# Reading a Nanobody Interface on a Bacterial PTS Subunit IIA

The target is the PTS lactose/cellobiose transporter subunit IIA from Bacillota, part of a system that bacteria use to take up sugars. The binder is a nanobody. Nothing described here has been made or tested in a laboratory: the structures and the effects on binding are all computed predictions.

Target sequence: METETEQHIMGIILHSGEANKKAFAALGEVRKRNFEQARALIKEASKESVQAHKVQTKLMQQEADDQKLEMNLLVVHAQDHLMNSLLTIDLIEELIEVFYELHH

Starting nanobody sequence: QVQLQESGGGLVEAGGSLRLSCLGSGLTSSILEVGWFRQAPGKEREFVASILWNHGLTNYADSVKGRFTISRDNAKNTVYLQMSSLKPEDTAVYYCAGQTWGLKLVWGQGTQVTVSS

The two are predicted to dock like this:
């Protein structure tokens, strides 16, 4: 059986992975000059990262409720996935606009 | 080590506004997320709002959405909680907490907010 903490760790990783997948798909649409679709995909990627962040905030709330949690590499790994997805989205958003300007 | 200190609490009329500050010192680069929590007399501590230290993405409890805004000024190592449309139910001791990478929380000492009618 999965604990609540394990479910939260999985949630962060899964939502962050979906965010990355959609963000790179957006860049793929830029290569086809489909800028409207690229912007739609990056918005969907952002929604996934927002969900991942909501799960991370639940881990903070668990610690605040004196539900003692041990630090482990899987938690840190999940938090790393979250922050990487946010950086990826921010960077690809900028690339979409740079390439848009270059094609005008 | 990271240390946090709240300020800005006080007495305010219902419908009024107040801004809380959470000043960080020490190794603030180790902070992943800062949150505001509150505890009213006889109640459990509850989450209010949070912000990712180095990104700015936010979360809010449903009870404060649209009335409270969390923000940051990393040049000043400070997180703010702007509270508007205050209700007597918002009366509590407000704590800021920083979650460092992993799960450990660092807490401030708390600041009292009292909303009267």
């Amino acid at each position: 059986m999965e604990t609540e903490t394990e479910q939260h760790i999985m949630g962060i990783i899964l939502h962050s992975g979906e965010a990355n997948k959609k963000a790179f798909a957006a860049l793929g649409e830029v290569r086809k000059r489909n800028f409207e679709q690229a912007r739609a995909l990056i918005k969907e990627a952002s929604k996934e990262s927002v969900q991942a962040h909501k799960v991370q905030t639940k881990l903070m709330q668990q610690e605040a409720d004196d539900q003692k949690l041990e630090m482990n590499l899987l938690v840190v790994h999940a938090q790393d996935h979250l922050m990487n997805s946010l950086l990826t989205i921010d960077l690809i958003e900028e690339l979409i606009e740079v390439f848009y300007e270059l094609h005008h | 080590q990271v240390q946090l200190q709240e300020s800005g609490g006080g007495l305010v009329e219902a419908g009024g506004s107040l801004r809380l500050s959470c000043l960080g010192s020490g190794l603030t680069s180790s902070i992943l997320e800062v949150g505001w929590f509150r505890q009213a007399p006889g109640k459990e501590r509850e989450f209010v709002a949070s912000i990712l230290w180095n990104h700015g993405l936010t979360n809010y409890a449903d009870s404060v959405k649209g009335r409270f805004t969390i923000s940051r000024d990393n040049a000043k190592n400070t997180v703010y909680l702007q509270m508007s449309s205050l209700k007597p139910e918002d009366t509590a001791v407000y704590y800021c907490a920083g979650q460092t990478w992993g799960l450990k929380l660092v807490w401030g000492q708390g600041t009292q907010v009292t909303v009267s009618s």

In the starting model, the nanobody lies mainly across helical surfaces of the target. From CDR1, L32 packs on the target's Q56, Q79 and M83, while E33 hydrogen-bonds to H53, Q56 and T57 and packs on M60. From CDR2, S50 hydrogen-bonds to T57, L52 and L57 pack around H53, N59 bonds to H53 and T57, and H55 reaches L86 and D90. CDR3 adds Q99 on Q56 and M60, W101 on Q79 and M83, L103 on L59 and V75, and L105 on E63 and A64. Framework residues F37, R45, F47 and W107 cover the neighborhood of Q61 and A64.

Each trial changes the best design so far, called the parent.

## L32K, S50R and T58V

What happens when a greasy CDR1 residue and a small CDR2 residue both become positively charged, while T58 turns nonpolar? In the parent, L32 packs on the target's Q56, Q79 and M83, S50 hydrogen-bonds to T57, and T58 only grazes H53.

The triple replacement is predicted to bind far worse, so the starting design remains the parent. The model no longer places the binder with any confidence, so there are no new contacts to interpret. One plausible factor is that added positive charge suits a surface containing K54 poorly, but the trial cannot divide the blame among the three.

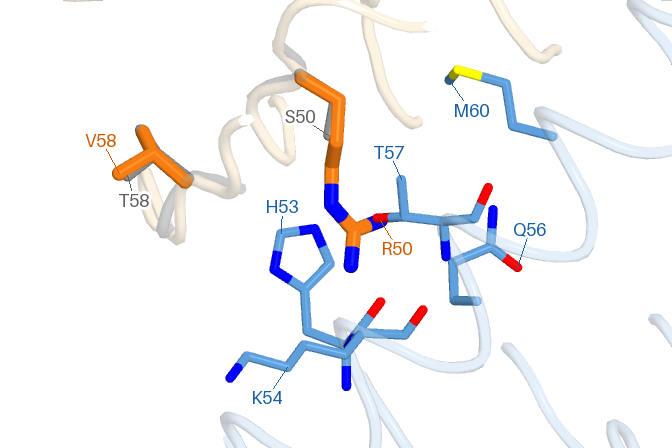
Close-up of S50R and T58V laid onto the earlier design's pose, with old side chains gray, new ones orange, and target residues H53, K54, Q56, T57 and M60 blue. Each close-up shows one of several predicted models, with close polar atoms joined by dashes; some don't hold up in repeat predictions, and the text doesn't count them.

## S50Q

Could a longer polar side chain at position 50 do more than serine, which hydrogen-bonds to the target's T57?

S50Q scores below the parent, which is kept. Q50 does reach further, bonding to both H53 and T57 and packing on them. Meanwhile, binder residue E33 loses its hydrogen bonds to Q56 and T57, and L32 no longer packs on Q56. The likely reason is that the bulkier glutamine disturbs its CDR1 neighbors, costing more than it gains.

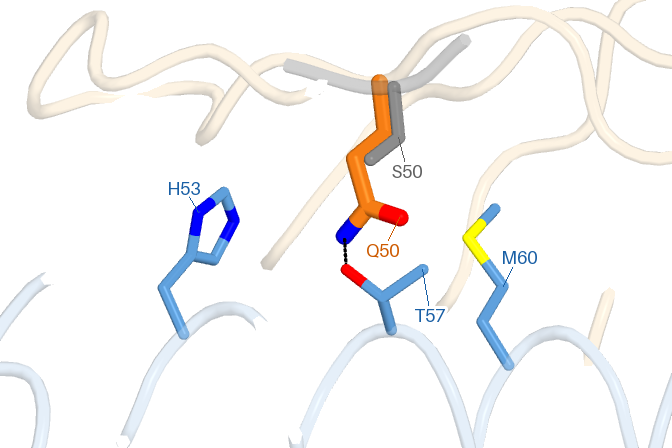
Close-up of S50Q with target residues H53, T57 and M60.

## G35W, N59W and L103Y

Can three large aromatic residues widen the contact? G35 barely meets the target's M60; N59 hydrogen-bonds to H53 and T57 and packs on K54 and T57; L103 packs on L59 and V75.

Predicted affinity falls, and the parent is unchanged. The new side chains do make contact: W35 packs on H53, Q56, T57 and M60, W59 on H53 and L86, and Y103 on a broad patch including Q56, M60, L69 and Q79. Yet E33 loses its bond to T57 and its packing on M60, and N59's hydrogen bonds are gone. Extra aromatic surface probably fails to repay those losses, though the three effects cannot be separated.

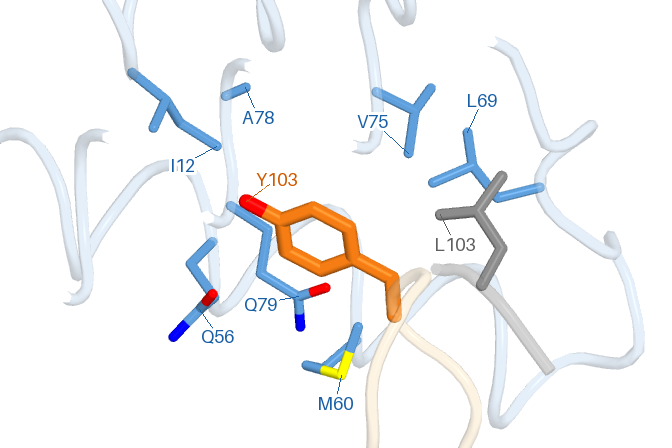
Close-up of L103Y with target residues I12, Q56, M60, L69, V75, A78 and Q79.

## T58H

Does a larger, ring-bearing side chain at position 58 find more to hold? The parent's T58 lies at the edge of the interface, just brushing the target's H53.

T58H is predicted to bind about as well as the parent, so it is not carried forward. H58 still only brushes H53. Elsewhere, S50 loses its hydrogen bond to T57, and some packing by F37 and N59 disappears. The contacts alone do not explain why these losses leave the score level.

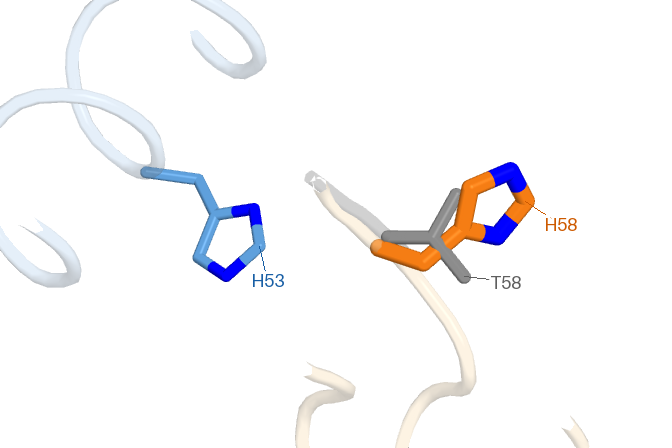
Close-up of T58H with target residue H53.

## T100N

What does a slightly larger polar residue do at position 100 of CDR3, where threonine has no steady contact with the target?

The score hardly moves, and the parent stands. N100 also finds no steady partner. Around it, the W101 backbone gains a hydrogen bond to Q79 and the K104 side chain bonds to the backbone of L69, while L32 loses packing on Q79 and M83 and E33 loses its bond to Q56. These gains and losses may roughly cancel.

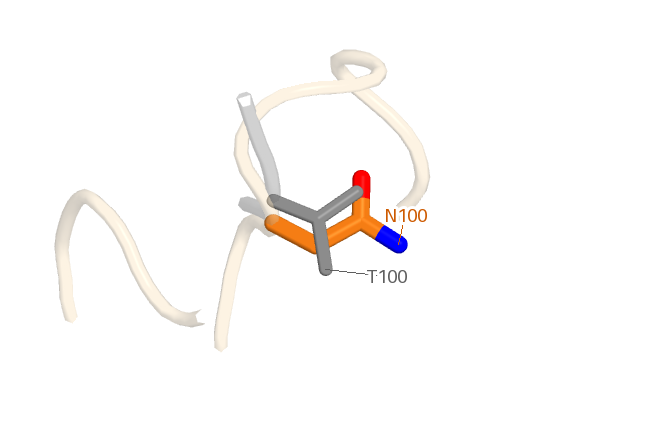
Close-up of T100N, where no target residue is close enough to be drawn.

## N59L

Is N59 useful for its polarity or merely for its bulk? It hydrogen-bonds to the target's H53 and T57 and packs on K54 and T57.

N59L is expected to reduce affinity, leaving the parent in place. L59 still packs on H53, K54 and T57, so the side chain keeps its place but gives up both hydrogen bonds. Binder residue L52 also stops packing on M83. The natural inference is that the polar group matters here, since leucine cannot replace its hydrogen bonds.

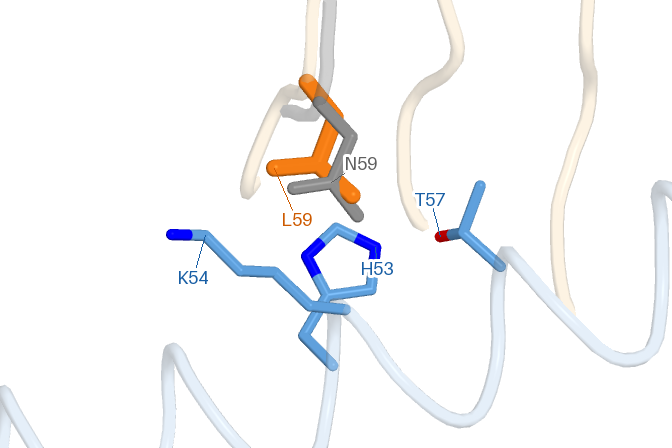
Close-up of N59L with target residues H53, K54 and T57.

## G102A

Can CDR3 tolerate one extra methyl group at position 102? The parent's G102 uses its backbone to hydrogen-bond to the target's Q79.

Predicted affinity is essentially unchanged, and the glycine version remains the parent. A102 packs on M71 but gives up the backbone bond; the backbone of neighboring W101 now bonds to Q79 instead. E33 loses its bond to Q56, and N59 its bond to H53. The substitute link to Q79 and the small nonpolar contact may offset what is lost.

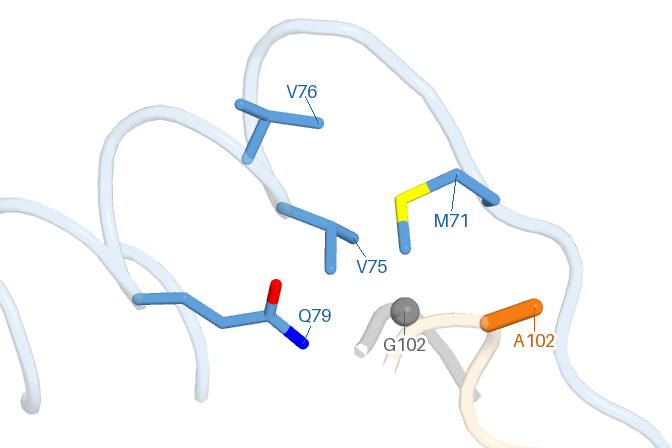
Close-up of G102A with target residues M71, V75, V76 and Q79.

## G35T

If tryptophan is a drastic choice at position 35, what about threonine, which is far smaller? G35 has no side chain and only skims the target's M60.

G35T scores far below the parent, which is retained. The model gives no trustworthy placement for T35, so its contacts cannot be read. A likely explanation is that this position has little room for any side chain, even a modest one.

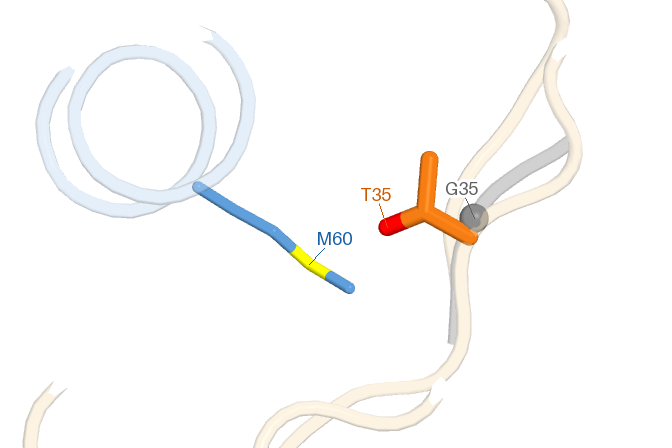
Close-up of G35T with target residue M60.

## L103R

Does the greasy side chain of L103, which packs on the target's L59 and V75, have to be there? Arginine offers a sharp contrast, being long and positively charged.

The two designs score about the same, so the parent keeps its leucine. R103 makes no steady contact with the target. Losing the packing without a clear penalty suggests that L103 contributes little to predicted binding, despite its nonpolar neighbors.

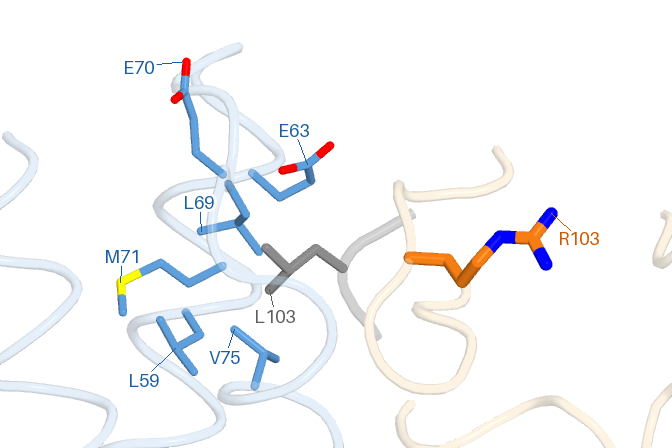
Close-up of L103R with target residues L59, E63, L69, E70, M71 and V75.

## T100S, W101F and K104R

What do three conservative CDR3 replacements do together? T100 and K104 have no steady target contacts in the parent, whereas W101 packs on Q79 and M83.

The combination is predicted to bind better and becomes the new parent. F101 keeps the packing on Q79 and M83 with a smaller aromatic ring, S100 remains without a steady partner, and R104 skims E63, L69 and N72. Preserving the aromatic contact while keeping a positive charge near E63 is chemically sensible, but nothing here shows which replacement brings the gain.

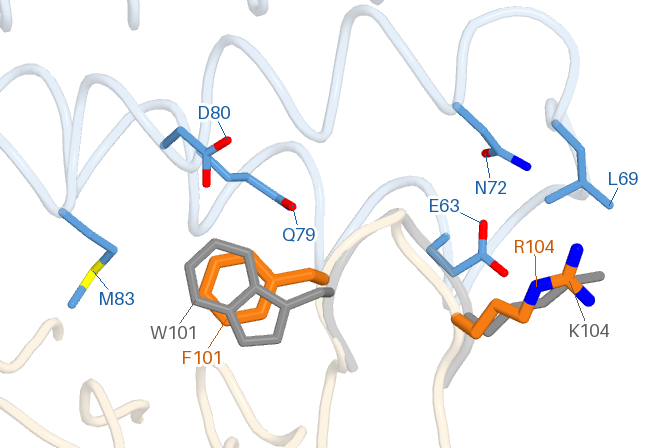
Close-up of W101F and K104R with target residues E63, L69, N72, Q79, D80 and M83.

## L103G

If arginine can stand in for L103, can the side chain be removed altogether? In the new parent, L103 still packs on the target's L59 and V75.

L103G is expected to enhance affinity and is carried forward. G103 merely skims E63 and L69, while E33 gains packing on T57. Evidently a bulky nonpolar group is not required at this position. Why its removal should help, rather than simply do no harm, is not clear from the contacts.

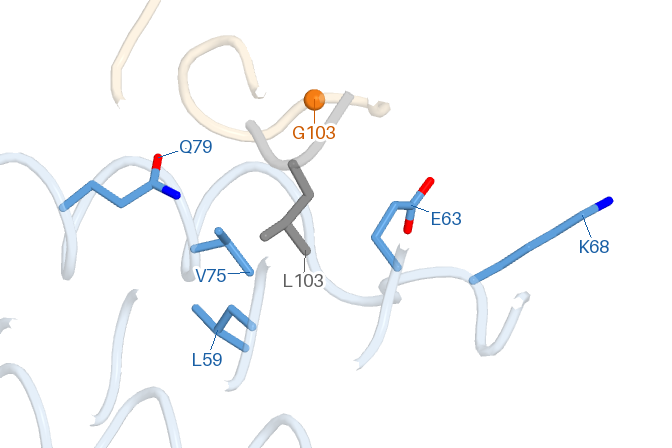
Close-up of L103G with target residues L59, E63, K68, V75 and Q79.

## V34Y, S50F and R104Q

What if two aromatic rings enter the middle of the interface while a positive charge leaves its edge? V34 barely meets the target's M60, S50 hydrogen-bonds to T57, and R104 lies near K68, a residue of like charge.

This trio scores far below the parent, which does not change. The predicted placement is no longer reliable, so the new side chains have no dependable contacts. Two bulky rings may simply be too large for the space, but the replacements were not tested separately.

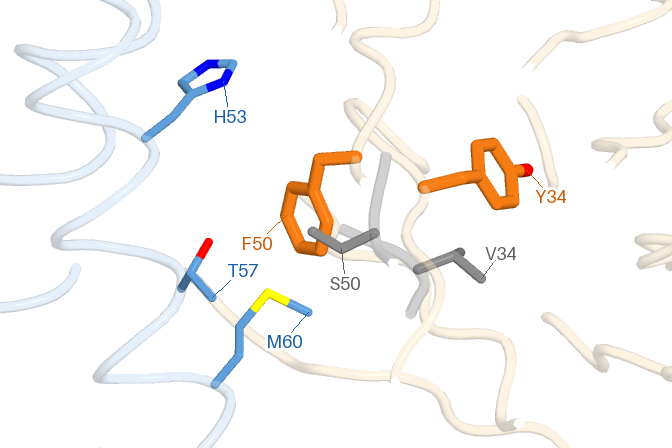
Close-up of V34Y and S50F with target residues H53, T57 and M60.

## E33Q

How much does the negative charge on E33 matter? In the parent, E33 hydrogen-bonds to the target's H53, Q56 and T57 and packs on T57 and M60. Glutamine is nearly the same size but neutral.

Predicted affinity falls, and E33 stays. Q33 keeps its bond to H53 and its packing on M60 but loses the links to Q56 and T57. N59 also loses its bond to H53 and its packing on K54 and T57. Because size barely changes, the missing charge is the likeliest cause.

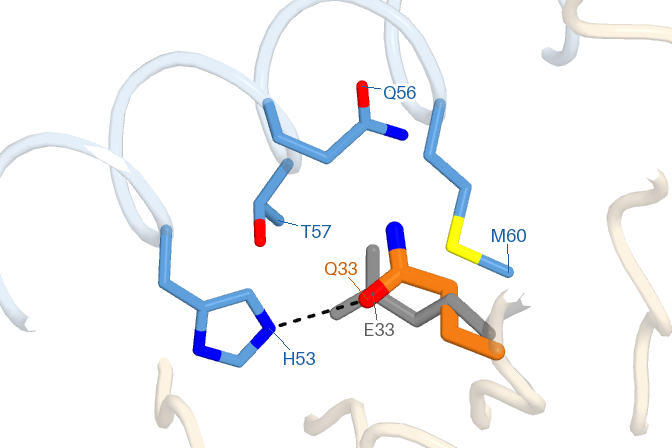
Close-up of E33Q with target residues H53, Q56, T57 and M60.

## L52M, L57T and A97D

Can CDR2 swap some of its greasy contacts for other chemistry while CDR3 takes on an acid? L52 packs on the target's H53, L57 packs on V50 and H53, and A97 just touches M60.

The triple replacement is predicted to bind far worse, and the parent is kept. The binder settles in a different pose: M52 packs on L86, the binder's new T57 hydrogen-bonds to E93, and D97 grazes H53 and the target's own T57. Losing leucine packing may weaken the original arrangement, but the trial cannot single out one replacement.

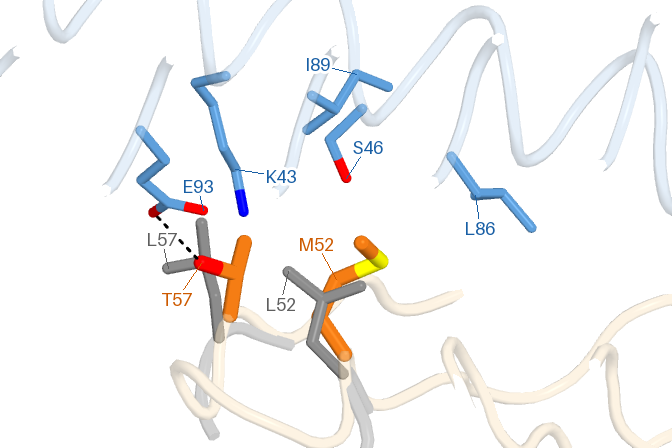
Close-up of L52M and L57T, with the old binder laid onto the new pose and target residues K43, S46, L86, I89 and E93.

## G35W

Tryptophan at position 35 has appeared only alongside other replacements; how does it fare alone? G35 still barely reaches the target's M60.

On its own, G35W scores below the parent, so the glycine remains. W35 packs on T57 and M60, and L52 gains packing on M83. In exchange, E33 loses its hydrogen bonds to Q56 and T57, and L32 its packing on Q56. The large ring probably crowds its polar neighbor.

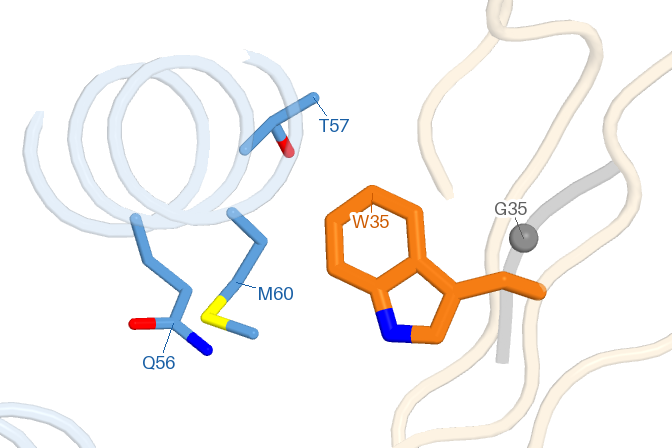
Close-up of G35W with target residues Q56, T57 and M60.

## S50D

What does a small acid do at position 50, where serine hydrogen-bonds to the target's T57?

S50D is predicted to bind better than the parent and replaces it. D50 hydrogen-bonds to both H53 and T57 and packs on T57. L52 regains packing on M83, and L57 adds L86. There are costs: E33 loses its contacts with T57, and N59 its bond to H53. Q50 formed the same pair of hydrogen bonds without a gain, so aspartate's shorter side chain and negative charge are the likely difference.

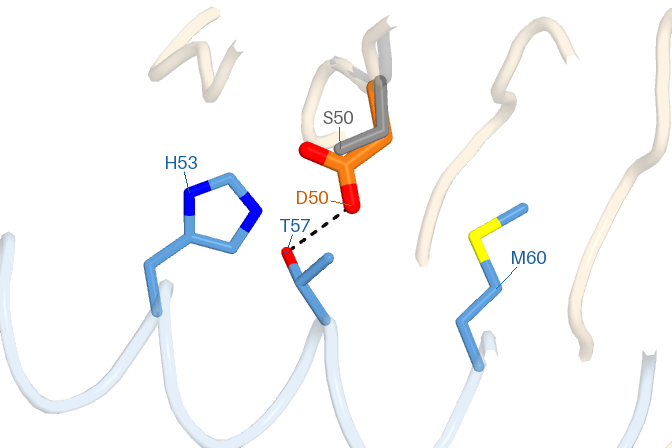
Close-up of S50D with target residues H53, T57 and M60.

## The best design

The best design is therefore the one with S50D, carrying T100S, W101F, L103G and K104R from earlier trials. It scores far above the starting design, and its modelled interface is confident.

Final nanobody sequence: QVQLQESGGGLVEAGGSLRLSCLGSGLTSSILEVGWFRQAPGKEREFVADILWNHGLTNYADSVKGRFTISRDNAKNTVYLQMSSLKPEDTAVYYCAGQSFGGRLVWGQGTQVTVSS

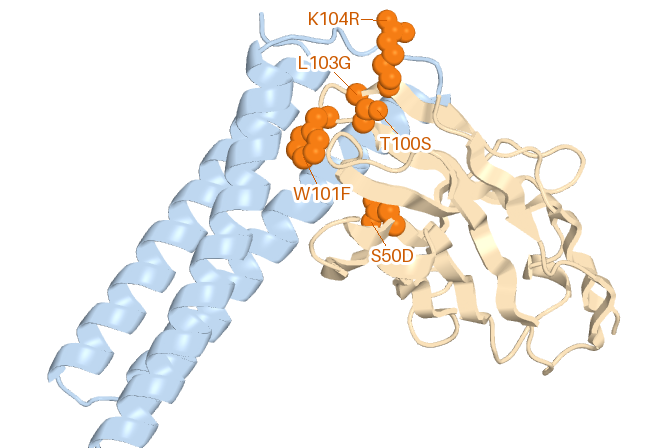
The whole final complex, with the target pale blue, the binder pale orange, and side chains that differ from the start shown as orange spheres.

## What this target wants from a binder

The predictions favor a polar, partly acidic center facing the target's H53, Q56 and T57. Position 33 wants glutamate, since neutral glutamine scores lower. Position 50 favors a short acid: glutamine does worse, and arginine and phenylalanine appear only in poor combinations. Position 59 favors asparagine, whose hydrogen bonds leucine cannot supply.

Around that center, nonpolar side chains do the covering. L32, L52 and L57 pack along the helices, and the combinations that alter them fare badly, though none isolates a single leucine. F101 provides an aromatic contact with Q79 and M83, while F37, F47, L105 and W107 cover the area around M60, Q61 and A64; those four were never varied.

Small residues matter too. Position 35 favors glycine, because both threonine and tryptophan lower the score. Position 103 does not need its original leucine, and glycine is the best choice tried. Positions 58, 100 and 102 each tolerate a single replacement with little change.

What the predictions advise against is filling tight places with bulk, or trading the central hydrogen bonds for greasy surface. A new contact is worth having only if the neighboring contacts survive it.